# Tuning a minibinder against a TetR-type protein

The target is an HTH tetR-type domain-containing protein from the Terrabacteria group, possibly a single domain of it: MTTEYSGTGDPARSLALLWRTRDKPSRKGGDLSVERIVRAAIEVADAEGLAALSMRRVAERLGVGTMTLYTHVPGKGELLDVMLDTVYGETARPDEVPGGWRGRLAQIARENFALYLRHPWLLQVATTRPPLGPNVIAKYEYELRAVDGIGLTDLEMDAVVTLVTGYVHGAARPAVETAQASRDTGMTEQQWWHAHAPYLEKVLDPGRFPLAARVGTTAGQEYQAAGDPARAFEFGLARLLDGIEVLVRDRAGAASAGVTGR

The starting design is a minibinder of 79 residues: SDEELADETADALLGIYSDMQFELRAAGFPPDDPLLREAAERMARVRRNRGDLESLQRLHREVYAFMYAVMAELRRRAQ

The binder meets the target with its first and third helices. The first lies against target Arg56, Gly65, Thr66, Met67 and Tyr70, and its early turns reach the target loop residues Thr8 and Arg129. The third covers target Met67, Tyr70 and Thr71 with largely hydrophobic side chains.

All structures here are computer models, and every effect on binding is predicted from them, not measured. Each step makes one substitution in the working design, meaning the best design so far.

## The third helix at target Met67

Step 1. Binder Met71 rests against target Met67 and Thr71. What does M71F do?

Result: Predicted affinity decreases, and methionine stays. The variant cannot be placed reliably on the target, so there are no new contacts to interpret. A rigid ring may fit poorly where a flexible chain can adapt.

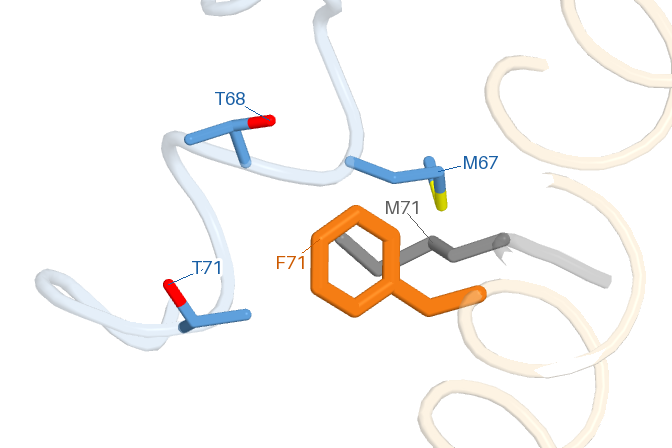
M71F is shown near target Met67, Thr68 and Thr71, with the old side chain gray, the new one orange and target residues blue. These views use one predicted model apiece and draw its polar contacts as dashes; the text follows the consensus of the predictions, so the two can differ.

## Along the first helix

Step 2. Binder Gly15 only grazes target Tyr70. How does G15E fare?

Result: The variant is a better predicted binder and becomes the working design. Glu15 lightly brushes target Met55, Tyr70 and Lys76, while binder Tyr64 gains a contact with target Pro74. Attraction to the lysine may contribute, as may replacing glycine with a good helix former.

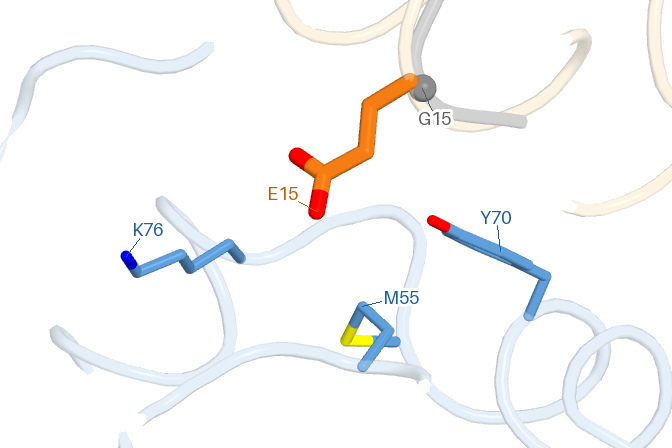
G15E is shown with target Met55, Tyr70 and Lys76.

Step 3. Binder Phe22 lies against target Arg56. What follows from F22H?

Result: Predicted affinity increases greatly, and His22 is carried forward. It still lies against Arg56. Elsewhere, binder Glu23 gains a hydrogen bond to the backbone of target Met67 while losing its packing against Thr66, and binder Tyr64 reaches target Arg13. The smaller, more polar ring may let the whole binder settle more favorably.

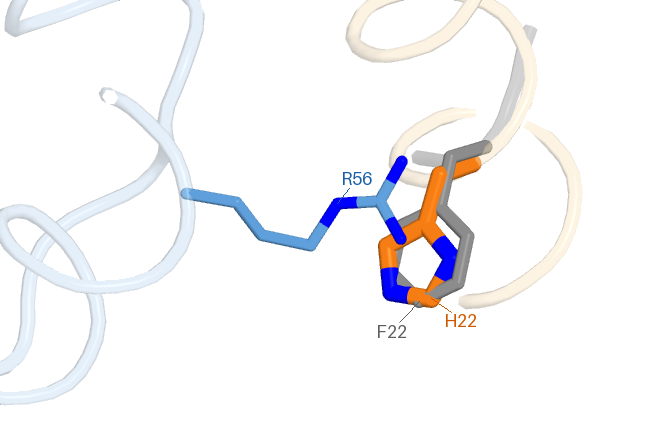
F22H is shown beside target Arg56.

Step 4. Binder Ile16 sits against target Tyr70. What is the effect of I16W?

Result: The substitution is predicted to be very damaging and is dropped. Trp16 touches target Tyr70 and Pro74, and binder Glu4 picks up a salt bridge to target Arg129. However, binder Tyr64 loses both its packing and its hydrogen bond with Pro74, which suggests that the bulky indole displaces a useful neighbor.

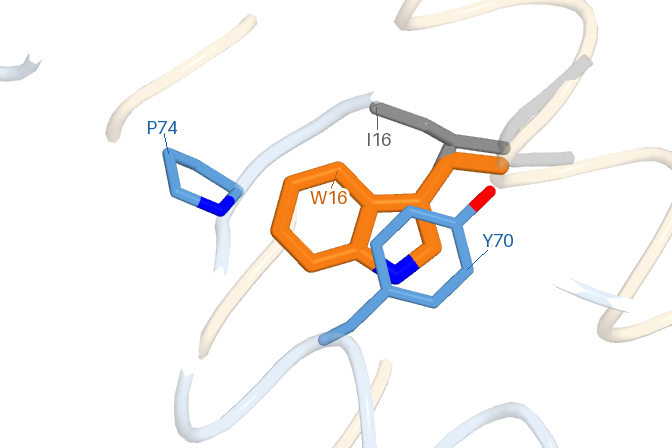
I16W appears with target Tyr70 and Pro74.

Step 5. Binder Glu23 contacts target Gly65 and Met67 and hydrogen-bonds to the backbone of Thr66 and Met67. What happens with E23D?

Result: This is a much poorer predicted binder, so Glu23 remains. Asp23 keeps the backbone hydrogen bonds but packs against target Thr66 in place of Gly65 and Met67. Glutamate's extra methylene probably lets it make those bonds at a spacing that suits the surrounding interface.

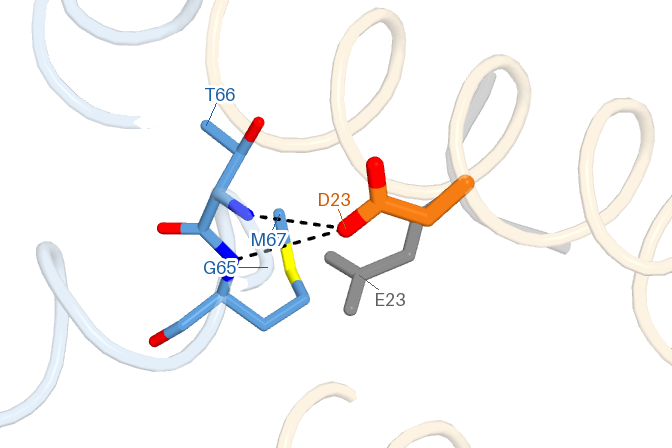
E23D is drawn with target Gly65, Thr66 and Met67.

Step 6. Binder Asp19 forms a salt bridge with target Arg56, touches Thr66 and Tyr70, and hydrogen-bonds to Tyr70. How does D19E compare?

Result: Predicted affinity decreases sharply, and Asp19 is retained. No dependable model of the complex emerges. Since the charge is unchanged, the likely problem is reach: a longer acid may overshoot partners that aspartate can engage together.

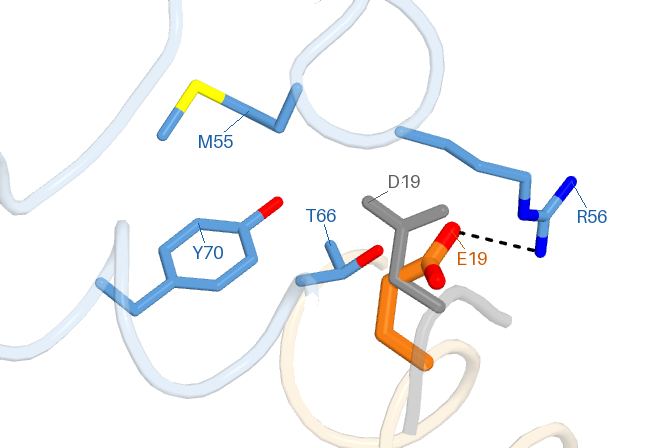
D19E is shown among target Met55, Arg56, Thr66 and Tyr70.

Step 7. Binder Glu8 leans on target Thr8, in a loop. What does E8R do?

Result: The substitution is predicted to be harmful and is set aside. Arg8 still touches Thr8, but binder Tyr64 loses its contact with target Arg13. The local contact does not explain the outcome; a small shift in how the binder sits might.

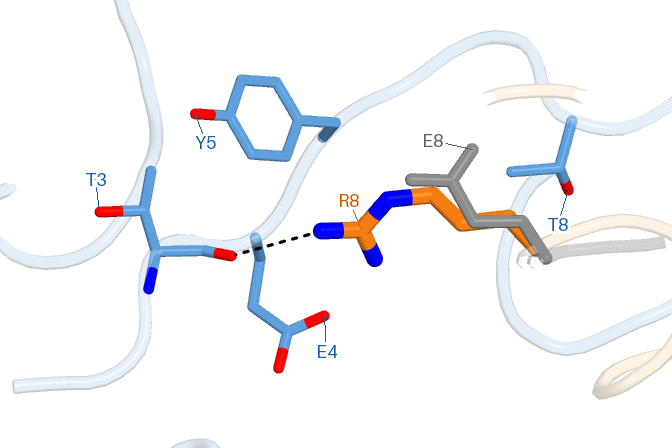
E8R appears with target Thr3, Glu4, Tyr5 and Thr8.

Step 8. Binder Glu23 lies over target Gly65 and Met67, bonded to the backbone of Thr66 and Met67. What comes of E23Y?

Result: A large decrease in predicted affinity leaves Glu23 in place. The variant's position on the target is uncertain. Presumably a bulky phenol cannot stand in for a carboxylate that accepts hydrogen bonds from neighboring backbone groups.

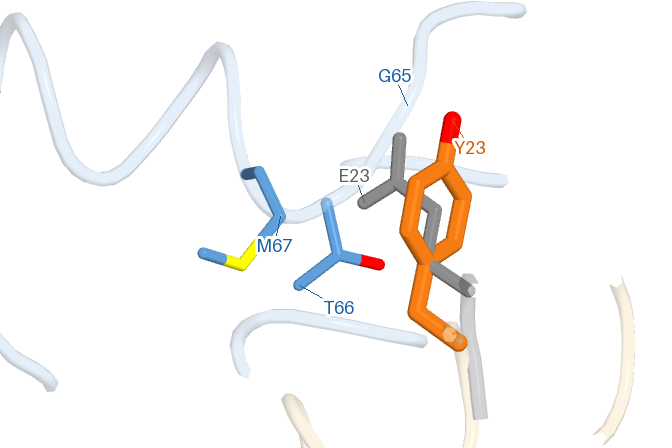
E23Y is shown with target Gly65, Thr66 and Met67.

## Around target Thr8, Arg13 and Pro74

Step 9. Binder Glu8 has target Thr8 as its packing partner. How does E8S fare?

Result: Serine makes a poorer predicted binder and is not kept. It hydrogen-bonds to the backbone of Thr8, while binder His60 replaces Tyr64 against target Arg13. The new bond apparently does not repay the packing that is given up.

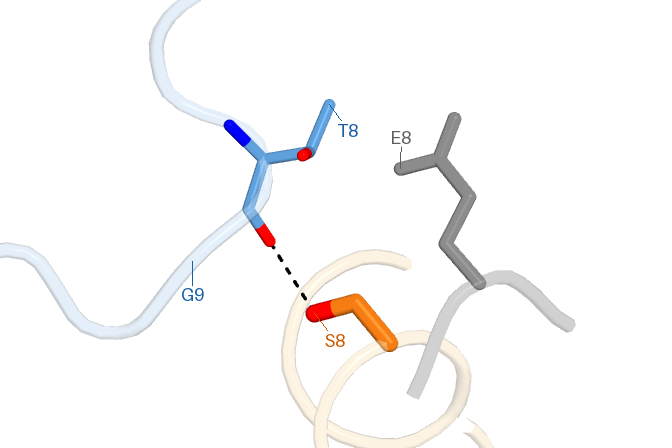
E8S is drawn beside target Thr8 and Gly9.

Step 10. Binder Tyr64, on the third helix, touches target Arg13 and Pro74 and hydrogen-bonds to the Pro74 backbone. What is the effect of Y64D?

Result: It is predicted to be highly damaging, and tyrosine stays. Asp64 forms a salt bridge with Arg13 but has no contact with Pro74, and binder Val70 comes away from target Met67. The charge pair seems a poor trade for a ring and hydroxyl that span separate parts of the target.

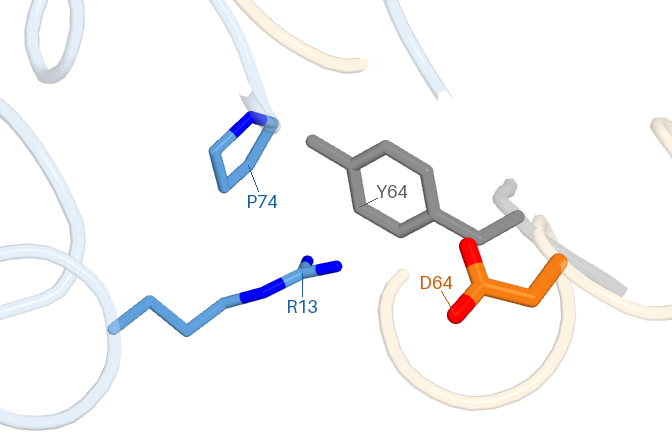
Y64D is shown with target Arg13 and Pro74.

## The first helix, from position 8 to position 22

Step 11. Binder Glu15 makes only glancing contact with target Ser54, Met55, Tyr70 and Lys76. What does the reversion E15G do in the present design?

Result: Predicted affinity decreases steeply, so Glu15 is retained. Glycine skims only Tyr70, and binder Tyr64 loses target Arg13, although binder Glu4 gains a salt bridge with target Arg129. Glutamate may act through helix stability and longer-range attraction, neither of which needs tight packing.

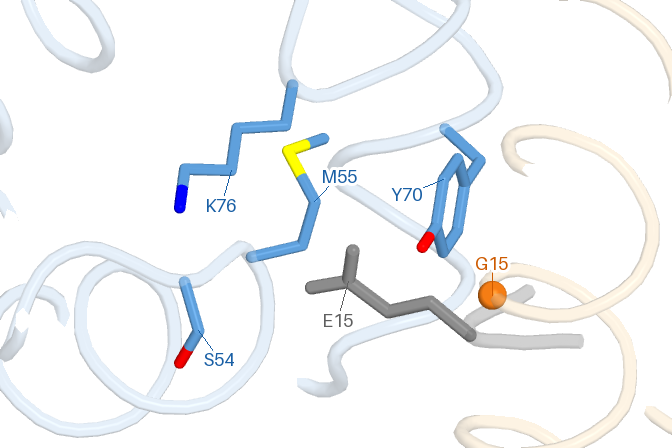
E15G appears with target Ser54, Met55, Tyr70 and Lys76.

Step 12. Binder Glu8 rests on target Thr8. What happens when E8D shortens the acid?

Result: The variant is a poorer predicted binder, and Glu8 remains. Asp8 still touches Thr8, but binder Tyr64 loses its hold on target Arg13 and Pro74, while binder His60 meets Arg13. Arginine, serine and aspartate at position 8 all cost Tyr64 its Arg13 contact, suggesting that glutamate helps position the binder and that charge alone is insufficient.

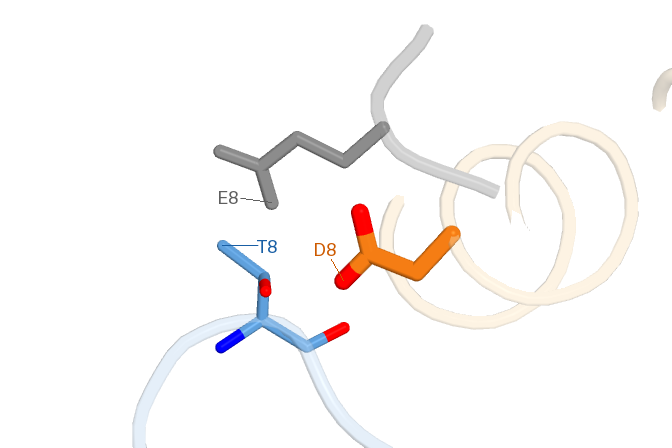
E8D is drawn next to target Thr8.

Step 13. Binder Glu15 sits at the fringe of target Ser54, Met55, Tyr70 and Lys76. How does E15Y compare?

Result: Tyrosine is predicted to be very harmful and is discarded. Despite its size, it only grazes target Tyr70, and binder Tyr64 again parts from target Arg13. Simply having a side chain here appears not to reproduce what glutamate does.

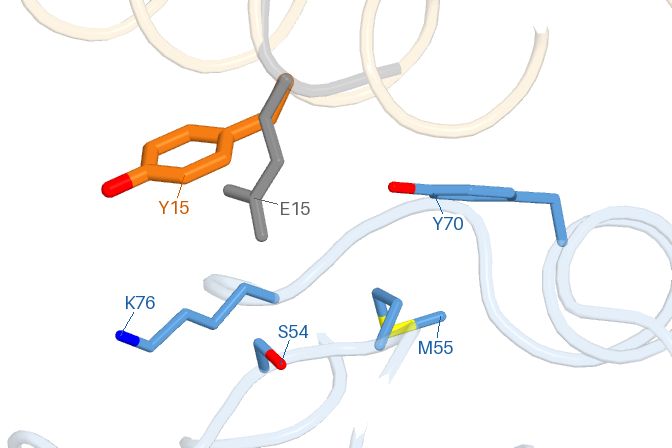
E15Y is shown near target Ser54, Met55, Tyr70 and Lys76.

Step 14. Binder Ser18 just reaches target Arg56. What follows from S18D?

Result: The substitution is predicted to be advantageous and joins the working design. Asp18 forms a salt bridge with Arg56, which already pairs with binder Asp19. Arginine's broad guanidinium group can engage more than one carboxylate, so the gain probably comes from added attraction that leaves existing contacts intact.

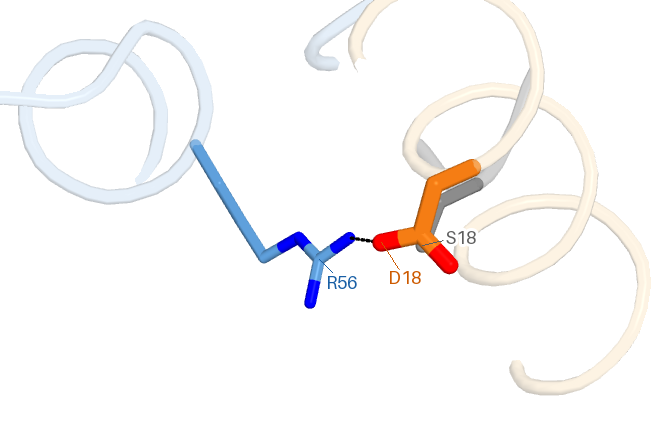
S18D is shown beside target Arg56.

Step 15. With Asp18 in place, binder Glu15 still lightly brushes target Ser54, Met55, Tyr70 and Lys76. What does E15H do?

Result: Predicted affinity decreases greatly, and glutamate stays. His15 keeps only a faint contact with target Tyr70, while binder Tyr64 loses target Arg13 and Pro74. Glycine, tyrosine and histidine all lack a negative charge, which supports the inference that an acid near target Lys76 matters.

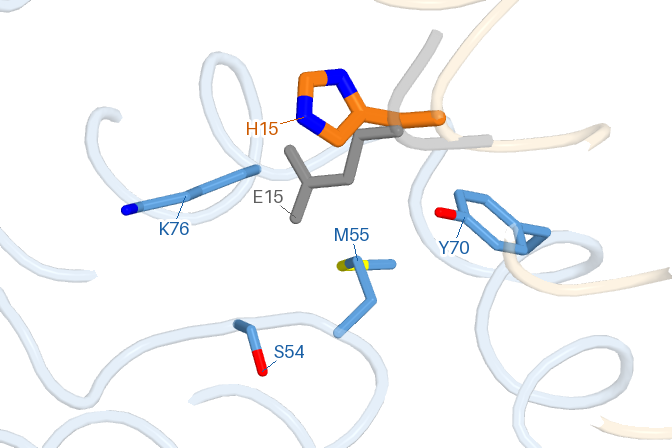
E15H is drawn with target Ser54, Met55, Tyr70 and Lys76.

Step 16. Binder His22 lies against target Arg56. What is the effect of H22D?

Result: Aspartate gives a poorer predicted binder, so His22 is kept. Asp22 maintains contact with Arg56 and adds a salt bridge, but binder Tyr64 loses target Arg13. With binder Asp18 and Asp19 already around Arg56, another acid may crowd like charges for little return.

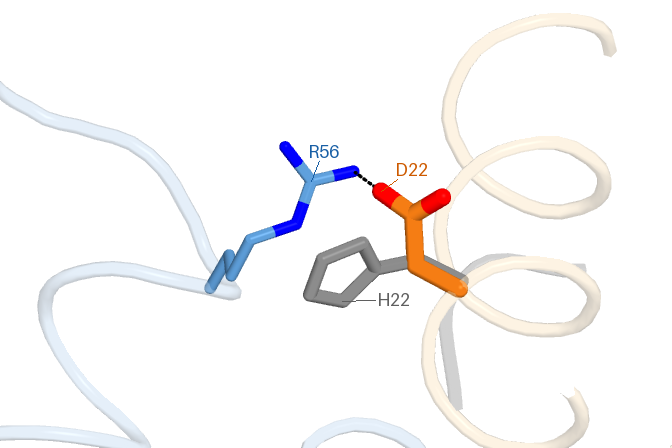
H22D appears next to target Arg56.

Step 17. The ring of binder His22 rests on target Arg56. How does H22Y fare?

Result: The change is predicted to be severely damaging and is not adopted. Tyr22 still touches Arg56, but binder Glu23 loses its hydrogen bond to target Met67, and binder Tyr64 loses its contact with target Arg13 and its bond to Pro74. Binder Glu23 and His60 gain packing against target Thr66 and Arg13, respectively. This resembles the arrangement with Phe22, suggesting that the larger rings seat the binder less favorably.

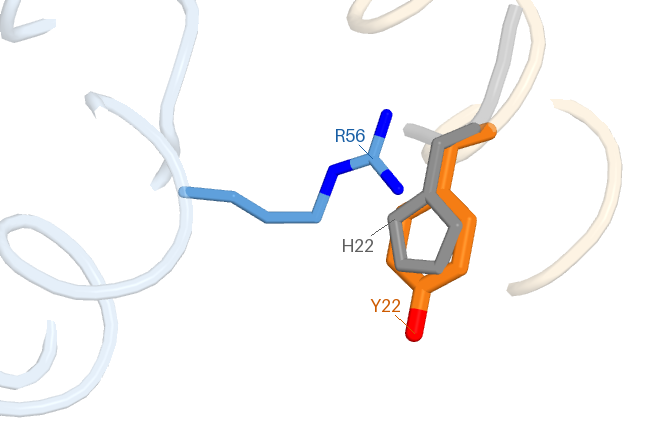
H22Y is shown with target Arg56.

## The whole interface

The best design carries G15E, S18D and F22H and is a far better predicted binder than the start, with a confidently modelled interface.

Its sequence is: SDEELADETADALLEIYDDMQHELRAAGFPPDDPLLREAAERMARVRRNRGDLESLQRLHREVYAFMYAVMAELRRRAQ

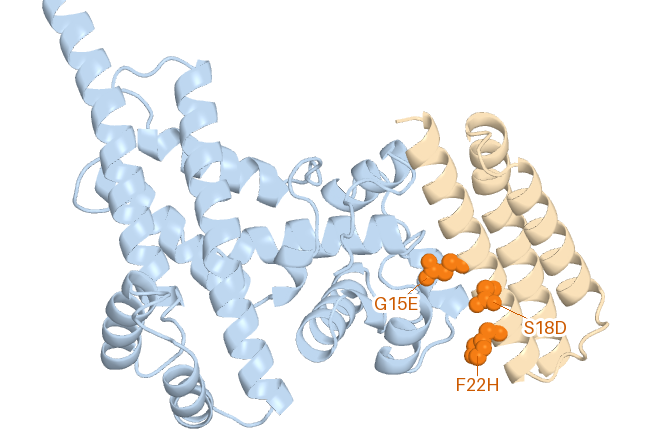
The final complex is shown with the target pale blue, the binder pale orange and the side chains that differ from the start as orange spheres.

The predictions favor an acidic face on the first helix, with side-chain length matched to each site. Binder Asp18 and Asp19 pair with target Arg56, while the compact ring of His22 lies against it. Binder position 19 prefers the shorter acid, whereas position 23 prefers glutamate for meeting the backbone of target Thr66 and Met67. Glutamate is also favored at binder positions 8 and 15, even though their direct contacts are modest.

Beside this polar face, binder Ile16, Met20, Met67, Tyr68, Val70 and Met71 cover the patch formed by target Met67, Tyr70 and Thr71, although only positions 16 and 71 are tested here. Binder Tyr64 links target Arg13 and Pro74, and many poorer predicted binders loosen that link even when the substitution lies elsewhere.

The predictions argue against large aromatic replacements at binder positions 15, 16, 22, 23 and 71, and against treating aspartate and glutamate as interchangeable. They favor a new salt bridge where it preserves the surrounding contacts, as at position 18, and disfavor one that comes at their expense, as at positions 22 and 64.